# Mutations in a minibinder against an Emcibacteraceae response regulator

The target is a response regulator from Emcibacteraceae, or possibly one domain of it.

Target sequence: MNFSNISILVVDDNENMVTLLQAMLTAFGNEQLKVAYSAQDALKIMKNWTPDLIITDWRMKPMGGYEFVKLMRSENNFPECFTPIIVVSAYSEITRVKEAQAVGVNQFLVKPVSPESLYKRIMWTIQHPFQYRLVDGRYVPVFDSSAQNKTLSGRKVKDEDSFVWDIDDEVEGDGIIYN

Starting binder sequence: KKYQFEATEIGQQVLKALAVVYAFENGISMPLTKEIIIEAADKNSEKRPEHFKKYGVYYKEIN

Predicted starting complex, target first:
């Protein structure tokens, strides 16, 4: 897998978070990265450039992640309606995982974002393409346990229809060598 | 040989990110050890020395 050839769009209205994500993705070797500080700017960028992956914050202003993903999944947004979307969100929004899946989110990443969790989530998403179903004029990813769980193998919540969510990135990571 | 790294908060995440890729490419299991982080940093400092300056990561060999 050549990570440098994957085009990634980062969408987050927090400048510090964009800086952090950009630094991590660049360190991973990505060379086709664009950043947007709002959902509206992201839509403008995508008029002439189709990313292979979108990483977006959930709470943004004036257009939040929910509305942004909903717009992306419109059947009239072909073929960008099939672009994989990873949402970055705080723990306080975990109870909205099923709502995010229903609007069209492929994967969910809990803040604070670590390099390990980010890398694993991106690589998994790219290596395991989703099937999509048309529901009320929007394409939503299918979370079929018979197909997706075999390719996701590893962590599962107690409910087989639940969004796969991995929180093993709370490793205490100063990772810096002293002395 | 030992190294001392001086890095901003973002630079620390960059060092970990380099180590994650290195571990993945070499089939090294998690969790990352300090030795793996140092090894990855050494290999990347040879390839992309300006990358370290950009994120405020400095290191030097110490005895």
């Amino acid at each position: 897998m050549n990570f440098s050839n994957i085009s990634i769009l980062v969408v987050d209205d927090n400048e510090n978070m964009v800086t952090l994500l950009q630094a991590m993705l660049t360190a991973f070797g990505n060379e086709q990265l664009k950043v947007a500080y709002s959902a509206q700017d992201a839509l403008k960028i995508m008029k002439n450039w189709t990313p292979d992956l979108i990483i977006t914050d959930w709470r943004m202003k004036p257009m939040g992640g929910y509305e942004f993903v909903k717009l992306m999944r419109s059947e009239n947004n072909f073929p960008e309606c099939f672009t994989p979307i990873i949402v970055v969100s705080a723990y306080s929004e975990i109870t909205r995982v099923k709502e995010a899946q229903a609007v069209g989110v492929n994967q969910f990443l809990v803040k604070p974002v670590s390099p390990e969790s980010l890398y694993k989530r991106i690589m998994w998403t790219i290596q395991h393409p989703f099937q999509y179903r048309l529901v009320d004029g929007r394409y939503v990813p299918v979370f079929d346990s018979s197909a997706q769980n075999k390719t996701l193998s590893g962590r599962k919540v107690k409910d087989e229809d639940s969004f796969v969510w991995d929180i093993d990135d709370e490793v205490e990571g100063d990772g810096i060598i002293y002395n | 040989k030992k190294y001392q790294f001086e890095a901003t908060e973002i630079g620390q995440q960059v060092l970990k990110a380099l180590a994650v890729v290195y571990a993945f490419e070499n089939g090294i299991s998690m969790p990352l050890t300090k030795e793996i982080i140092i090894e990855a940093a050494d290999k990347n400092s040879e390839k992309r020395p300006e990358h370290f300056k950009k994120y405020g990561v400095y290191y030097k060999e110490i005895n």

All structures and binding effects described here are computed, and none is measured.

(1) The Ser45Ile mutant is predicted to gain a great deal of affinity, and it becomes the parent. Position 45 lies in the binder's second helix, and neither serine nor isoleucine keeps in touch with the target, so the contacts do not explain the gain. The binder does sit differently, and isoleucine may act indirectly through its fold.

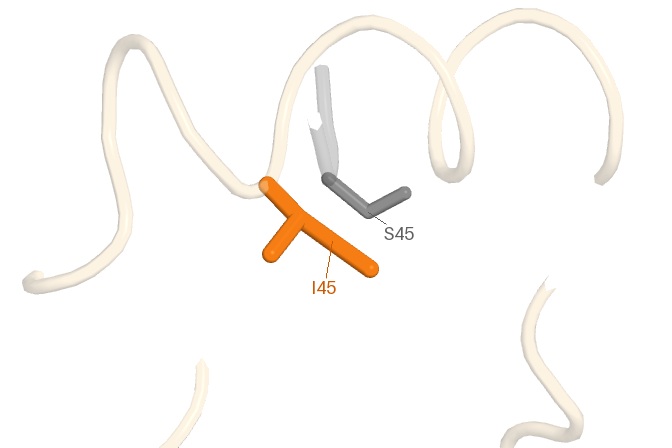
Ser45Ile, with the old side chain in gray and the new in orange; target residues, blue in these close-ups, are too distant to appear. Dashes in these pictures mark polar contacts in a single prediction; the text follows the consensus of the predictions, so the two can differ.

(2) Were the binder to take on Val14Ile, the expected result would be a large loss of binding. Val14, in the first helix, rests against target Ala23. Isoleucine also reaches target Ala27, and binder Ile38 picks up target Tyr178, yet the added contacts do not help. Perhaps the helices lie too close here for an extra carbon. The parent stays.

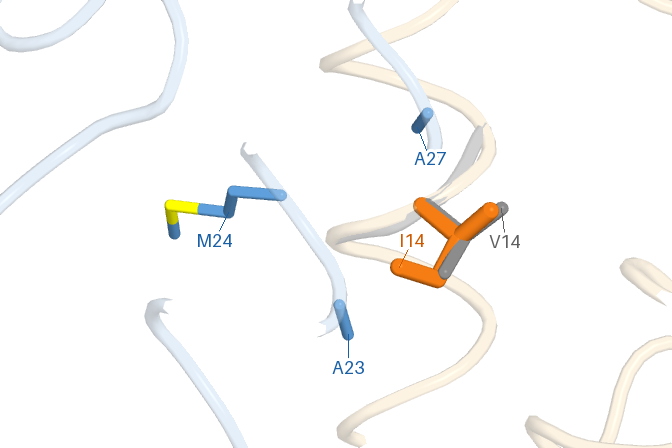
Val14Ile beside target Ala23, Met24 and Ala27.

(3) Computationally, the binder carrying Lys16Arg binds comparably to the parent. Lys16, in the first helix, lies against target Pro115. Arginine preserves that contact and adds a salt bridge to target Glu116. Exposed charge pairs often give little net benefit because water competes for them, which may apply here. Lysine is kept.

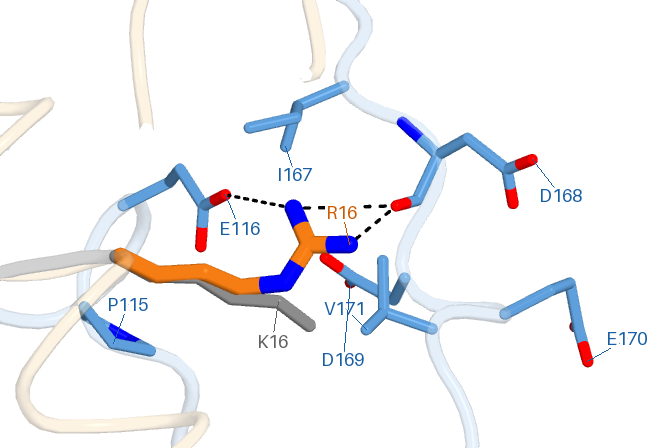
Lys16Arg with target Pro115, Glu116 and the stretch from Ile167 to Val171.

(4) Tyr55Ile is predicted to be strongly unfavorable for binding. Tyr55 extends from the binder's third helix to target Ala23, whereas the shorter isoleucine makes no lasting contact. Binder Ile10 now meets target Leu20, but this does not compensate. Position 55 seems to need the reach of an aromatic ring, and tyrosine remains.

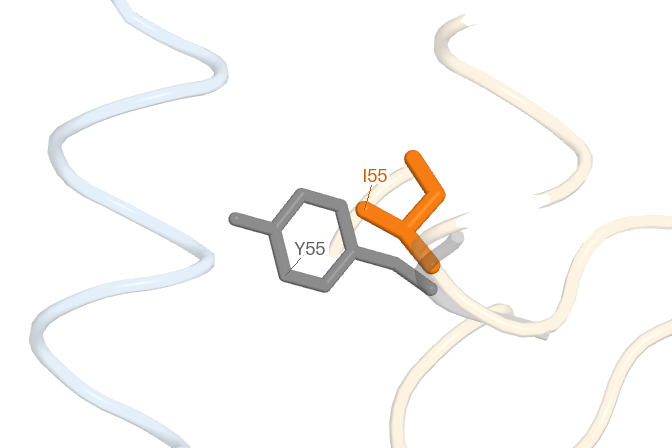
Ile55 in place of Tyr55, with no target residue near enough to show.

(5) When Ala17Gly+Leu18Lys+Phe24Asp is introduced, the modelled complex is far weaker. In the parent's first helix, Ala17 meets target Phe28 and Pro115, Leu18 meets target Ala27, and Phe24 meets target Tyr119. The mutant cannot be placed reliably on the target and is dropped. Glycine tends to loosen helices, and charges suit a hydrophobic face poorly, but no one mutation can be singled out.

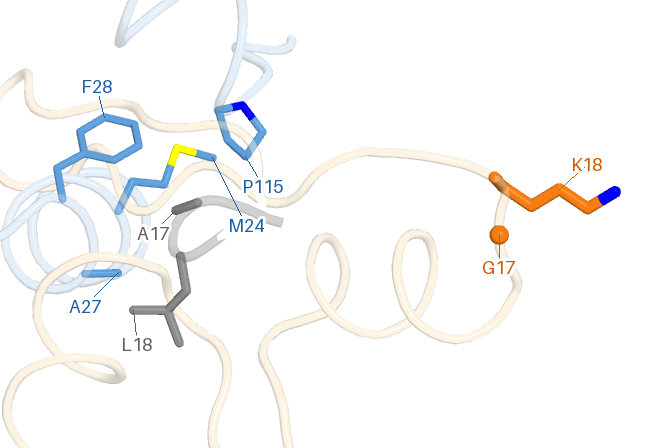
Ala17Gly and Leu18Lys overlaid on the parent complex, near target Met24, Ala27, Phe28 and Pro115.

(6) The Lys34Ser mutant is expected to keep the parent's affinity. Neither residue at this second-helix position engages the target. The binder moves somewhat, but the lysine's length and charge appear dispensable for binding. With nothing gained, the parent is retained.

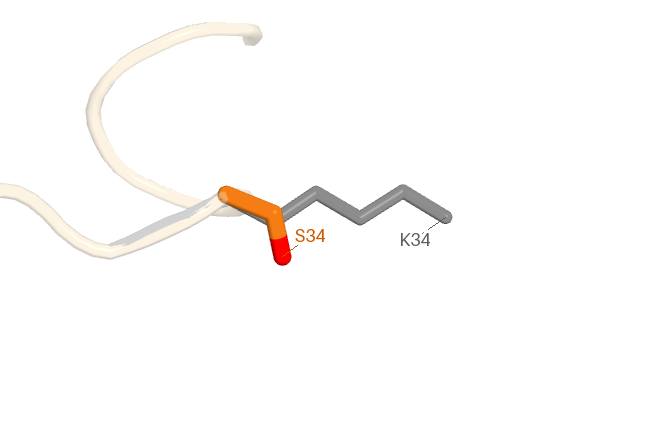
Lys34Ser, with no target residue in range.

(7) With Val21Ala, the predicted result would be essentially no change in binding. Val21, in the first helix, touches target Phe28 and Tyr119, and alanine holds only Phe28. As the binder resettles, its Ile10, Ala17 and Tyr55 gain contacts with target Leu20, Met24 and Gln22, respectively. These may offset the loss. Valine stays.

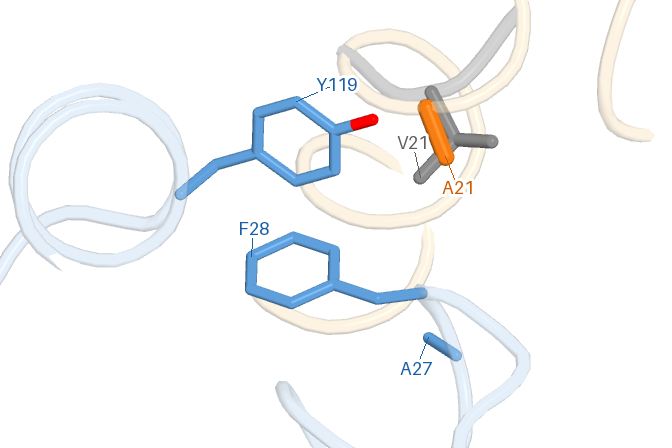
Val21Ala next to target Ala27, Phe28 and Tyr119.

(8) In the computation, the binder carrying Ile10Ala binds much less well than the parent. Ile10, in the first helix, only grazes target Thr19 and Ala23. Alanine loses even that, and the binder changes position. The penalty is larger than such light contact would suggest, so isoleucine, which is retained, may also help seat the helix.

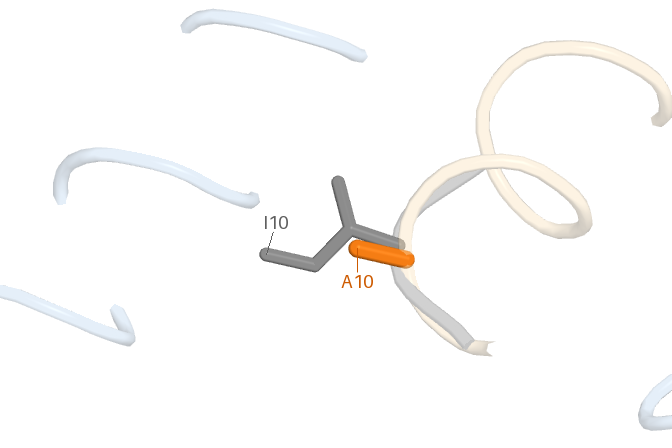
Ile10Ala, with no target residue close enough to be drawn.

(9) Arg48Lys is predicted to be neutral for binding. From a binder loop, Arg48 donates a hydrogen bond to the backbone of target Ala27. Lysine instead forms a salt bridge with target Glu31, with the binder slightly repositioned. One polar interaction appears to substitute for another, and the parent keeps arginine.

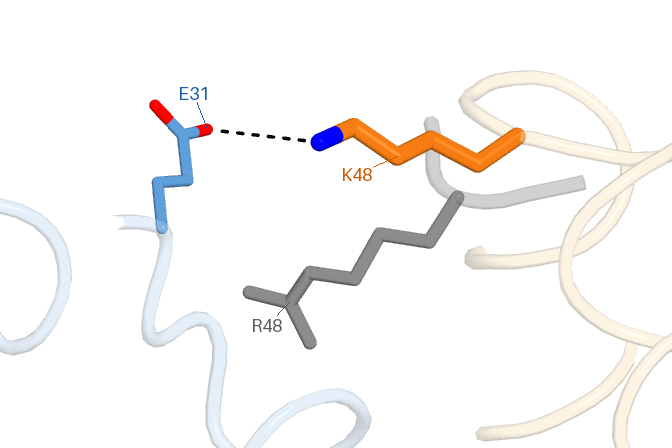
Arg48Lys and target Glu31.

(10) When Ile10Asn is introduced, the modelled complex is weaker. The binder shifts, and isoleucine's light contact with target Thr19 and Ala23 gives way to a marginal one with target Leu20. Asparagine retains more bulk than alanine, which may explain its milder penalty, but its amide is a poor partner for leucine. It is not adopted.

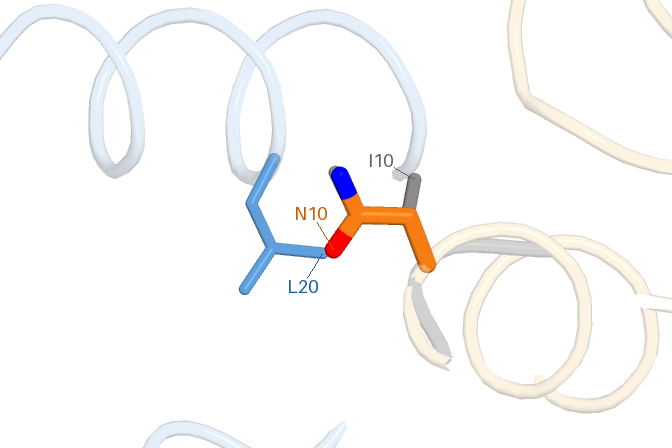
Ile10Asn near target Leu20.

(11) The His51Ser mutant is predicted to bind about as well as the parent. His51, in the third helix, lies against target Thr26 and Ala27 and hydrogen-bonds to the Thr26 backbone. Serine does none of this. In the adjusted complex, binder Gln13 leaves target Pro115, while binder Tyr55 forms a hydrogen bond to target Thr26, possibly covering for the histidine. The parent is unchanged.

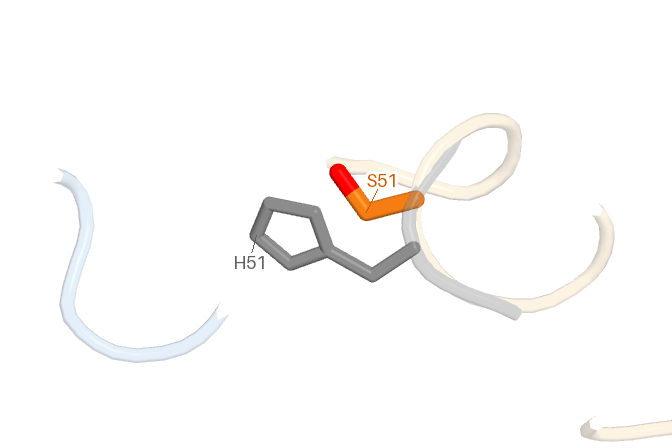
His51Ser, with no target residue near enough to appear.

(12) Were the binder to take on Arg48Glu, a loss of binding would be expected. The loop's hydrogen bond to the backbone of target Ala27 disappears, the binder moves, and glutamate finds no partner. Since lysine is tolerated, this site probably prefers a positive donor: glutamate cannot donate to a backbone carbonyl and may be repelled by target Glu31. Arginine stays.

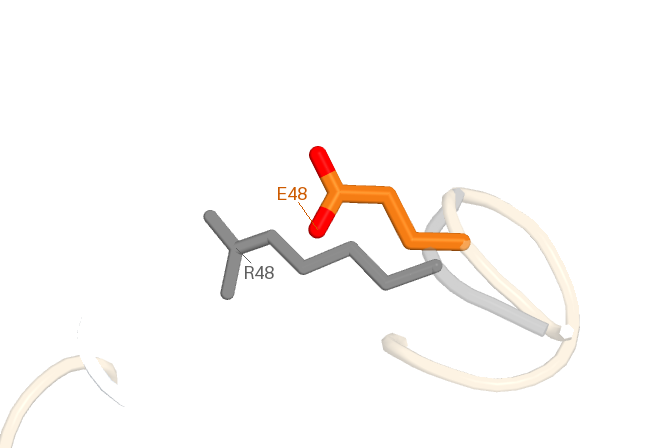
Arg48Glu, with no target residue in view.

(13) Computationally, the binder carrying Val14Ala+Ser29Lys+Ile62Val binds better than the parent, and replaces it. Ala14 only brushes target Ala23 and Ala27, where valine sat firmly on Ala23. Loop positions 29 and 62 stay clear of the target before and after. The binder reseats, bringing its Ala17, Phe52 and Tyr55 onto target Met24, Ala27 and Gln22, respectively, while its Leu18 leaves Ala27. A benefit from less bulk at 14 would fit the Val14Ile result, but these mutations are not tested separately.

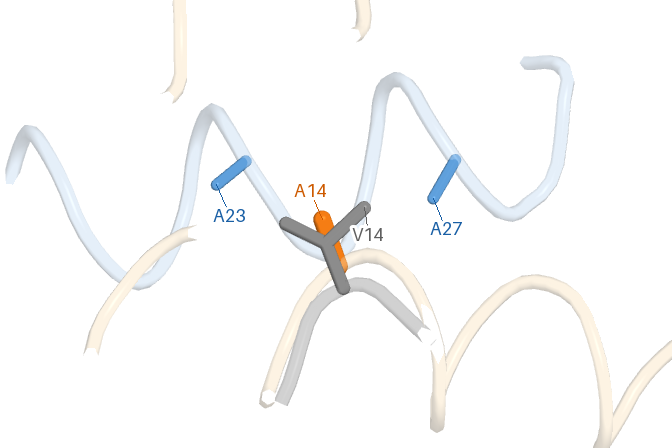
Val14Ala facing target Ala23 and Ala27.

(14) Tyr55Trp is predicted to be favorable for binding and is carried forward. In this parent, Tyr55 contacts target Thr19, Gln22 and Ala23. Tryptophan covers target Ala23, Thr26 and Ala27 and hydrogen-bonds to Thr26. The binder adjusts, its His51 releasing target Thr26 and its Phe52 releasing target Ala27. The broad indole seems to take over their roles, consistent with the predicted cost of isoleucine here.

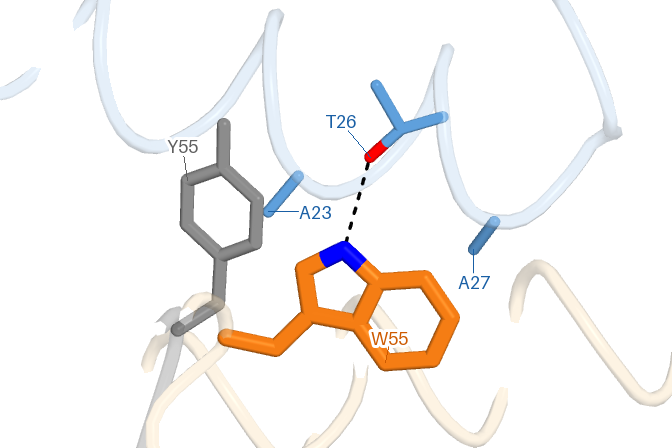
Tyr55Trp against target Ala23, Thr26 and Ala27.

(15) When Ile10Phe is introduced, the modelled complex is much weaker. Ile10 by now sits against target Thr19 and Leu20. Phenylalanine touches the same residues, but binder Ala14 loses target Ala23, suggesting that the ring props the helix away. Together with the alanine and asparagine mutants, this points to a need for a medium-sized hydrophobic side chain. Isoleucine is kept.

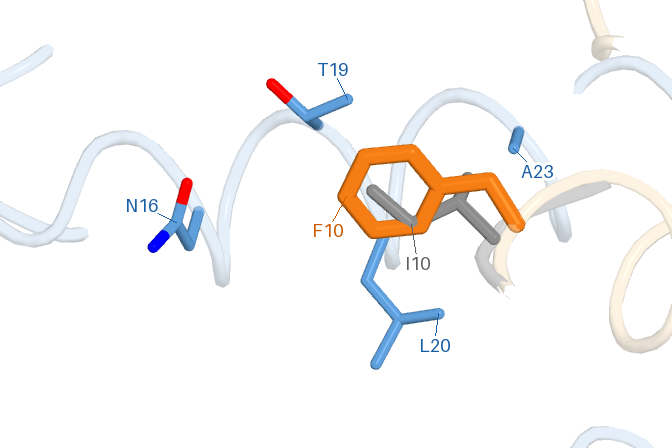
Ile10Phe among target Asn16, Thr19, Leu20 and Ala23.

(16) The Lys16Arg mutant, made on the current parent, is again predicted to leave affinity about the same. Lys16 now touches target Pro115 and Ile167 and forms a salt bridge with target Asp168. With the binder repositioned, arginine keeps Pro115, gives up Ile167 and pairs with target Glu116 instead. The exchange appears even, and lysine remains.

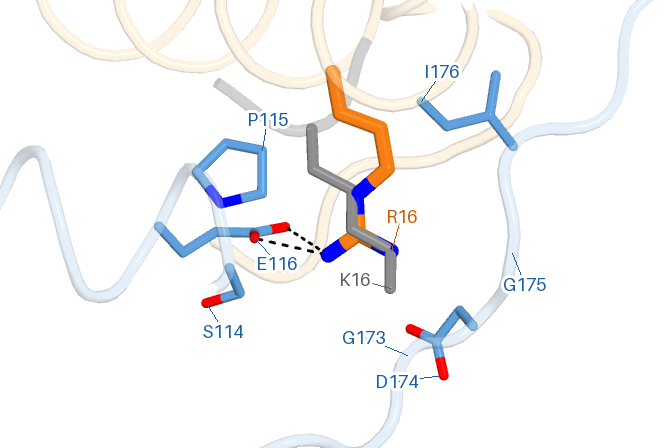
Lys16Arg with target Ser114 to Glu116 and Gly173 to Ile176.

The best design is mutant 14, which carries Val14Ala+Ser29Lys+Ser45Ile+Tyr55Trp+Ile62Val. It is predicted to bind far better than the starting binder, through a confidently modelled interface.

Final binder sequence: KKYQFEATEIGQQALKALAVVYAFENGIKMPLTKEIIIEAADKNIEKRPEHFKKWGVYYKEVN

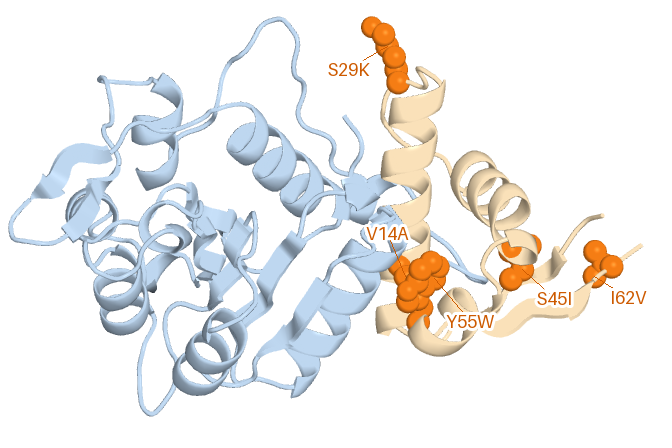
The final complex, with the target in pale blue, the binder in pale orange and the side chains that differ from the start as orange spheres.

The predictions favor a binder that lays a largely hydrophobic helix across the target's Thr19 to Phe28 segment and its Pro115, Glu116 and Tyr119. Binder Ile10 meets target Thr19 and Leu20, and fares better than the smaller, polar and aromatic alternatives tried. Position 14, facing target Ala23, appears best kept small. Binder Gln13, Ala17, Val20, Val21 and Phe24 complete this face, with alanine tolerated at 21. Binder Gln12, Met30 and Leu32 add contacts to target Ile176, Phe163 and Ile167, respectively, though none is tested by mutation.

Around that helix, the predictions favor a large aromatic at binder position 55, with tryptophan covering target Ala23, Thr26 and Ala27. Lysine and arginine serve equally at 16, near target Glu116 and Asp168, and at 48, near the target backbone at Thr26 and Ala27. Ile45 is worth keeping for its large predicted gain, despite making no direct contact. They disfavor extra bulk at 10 or 14, a shorter aliphatic residue at 55, a negative charge at 48, and the combination of glycine and charged residues on the helix's hydrophobic face.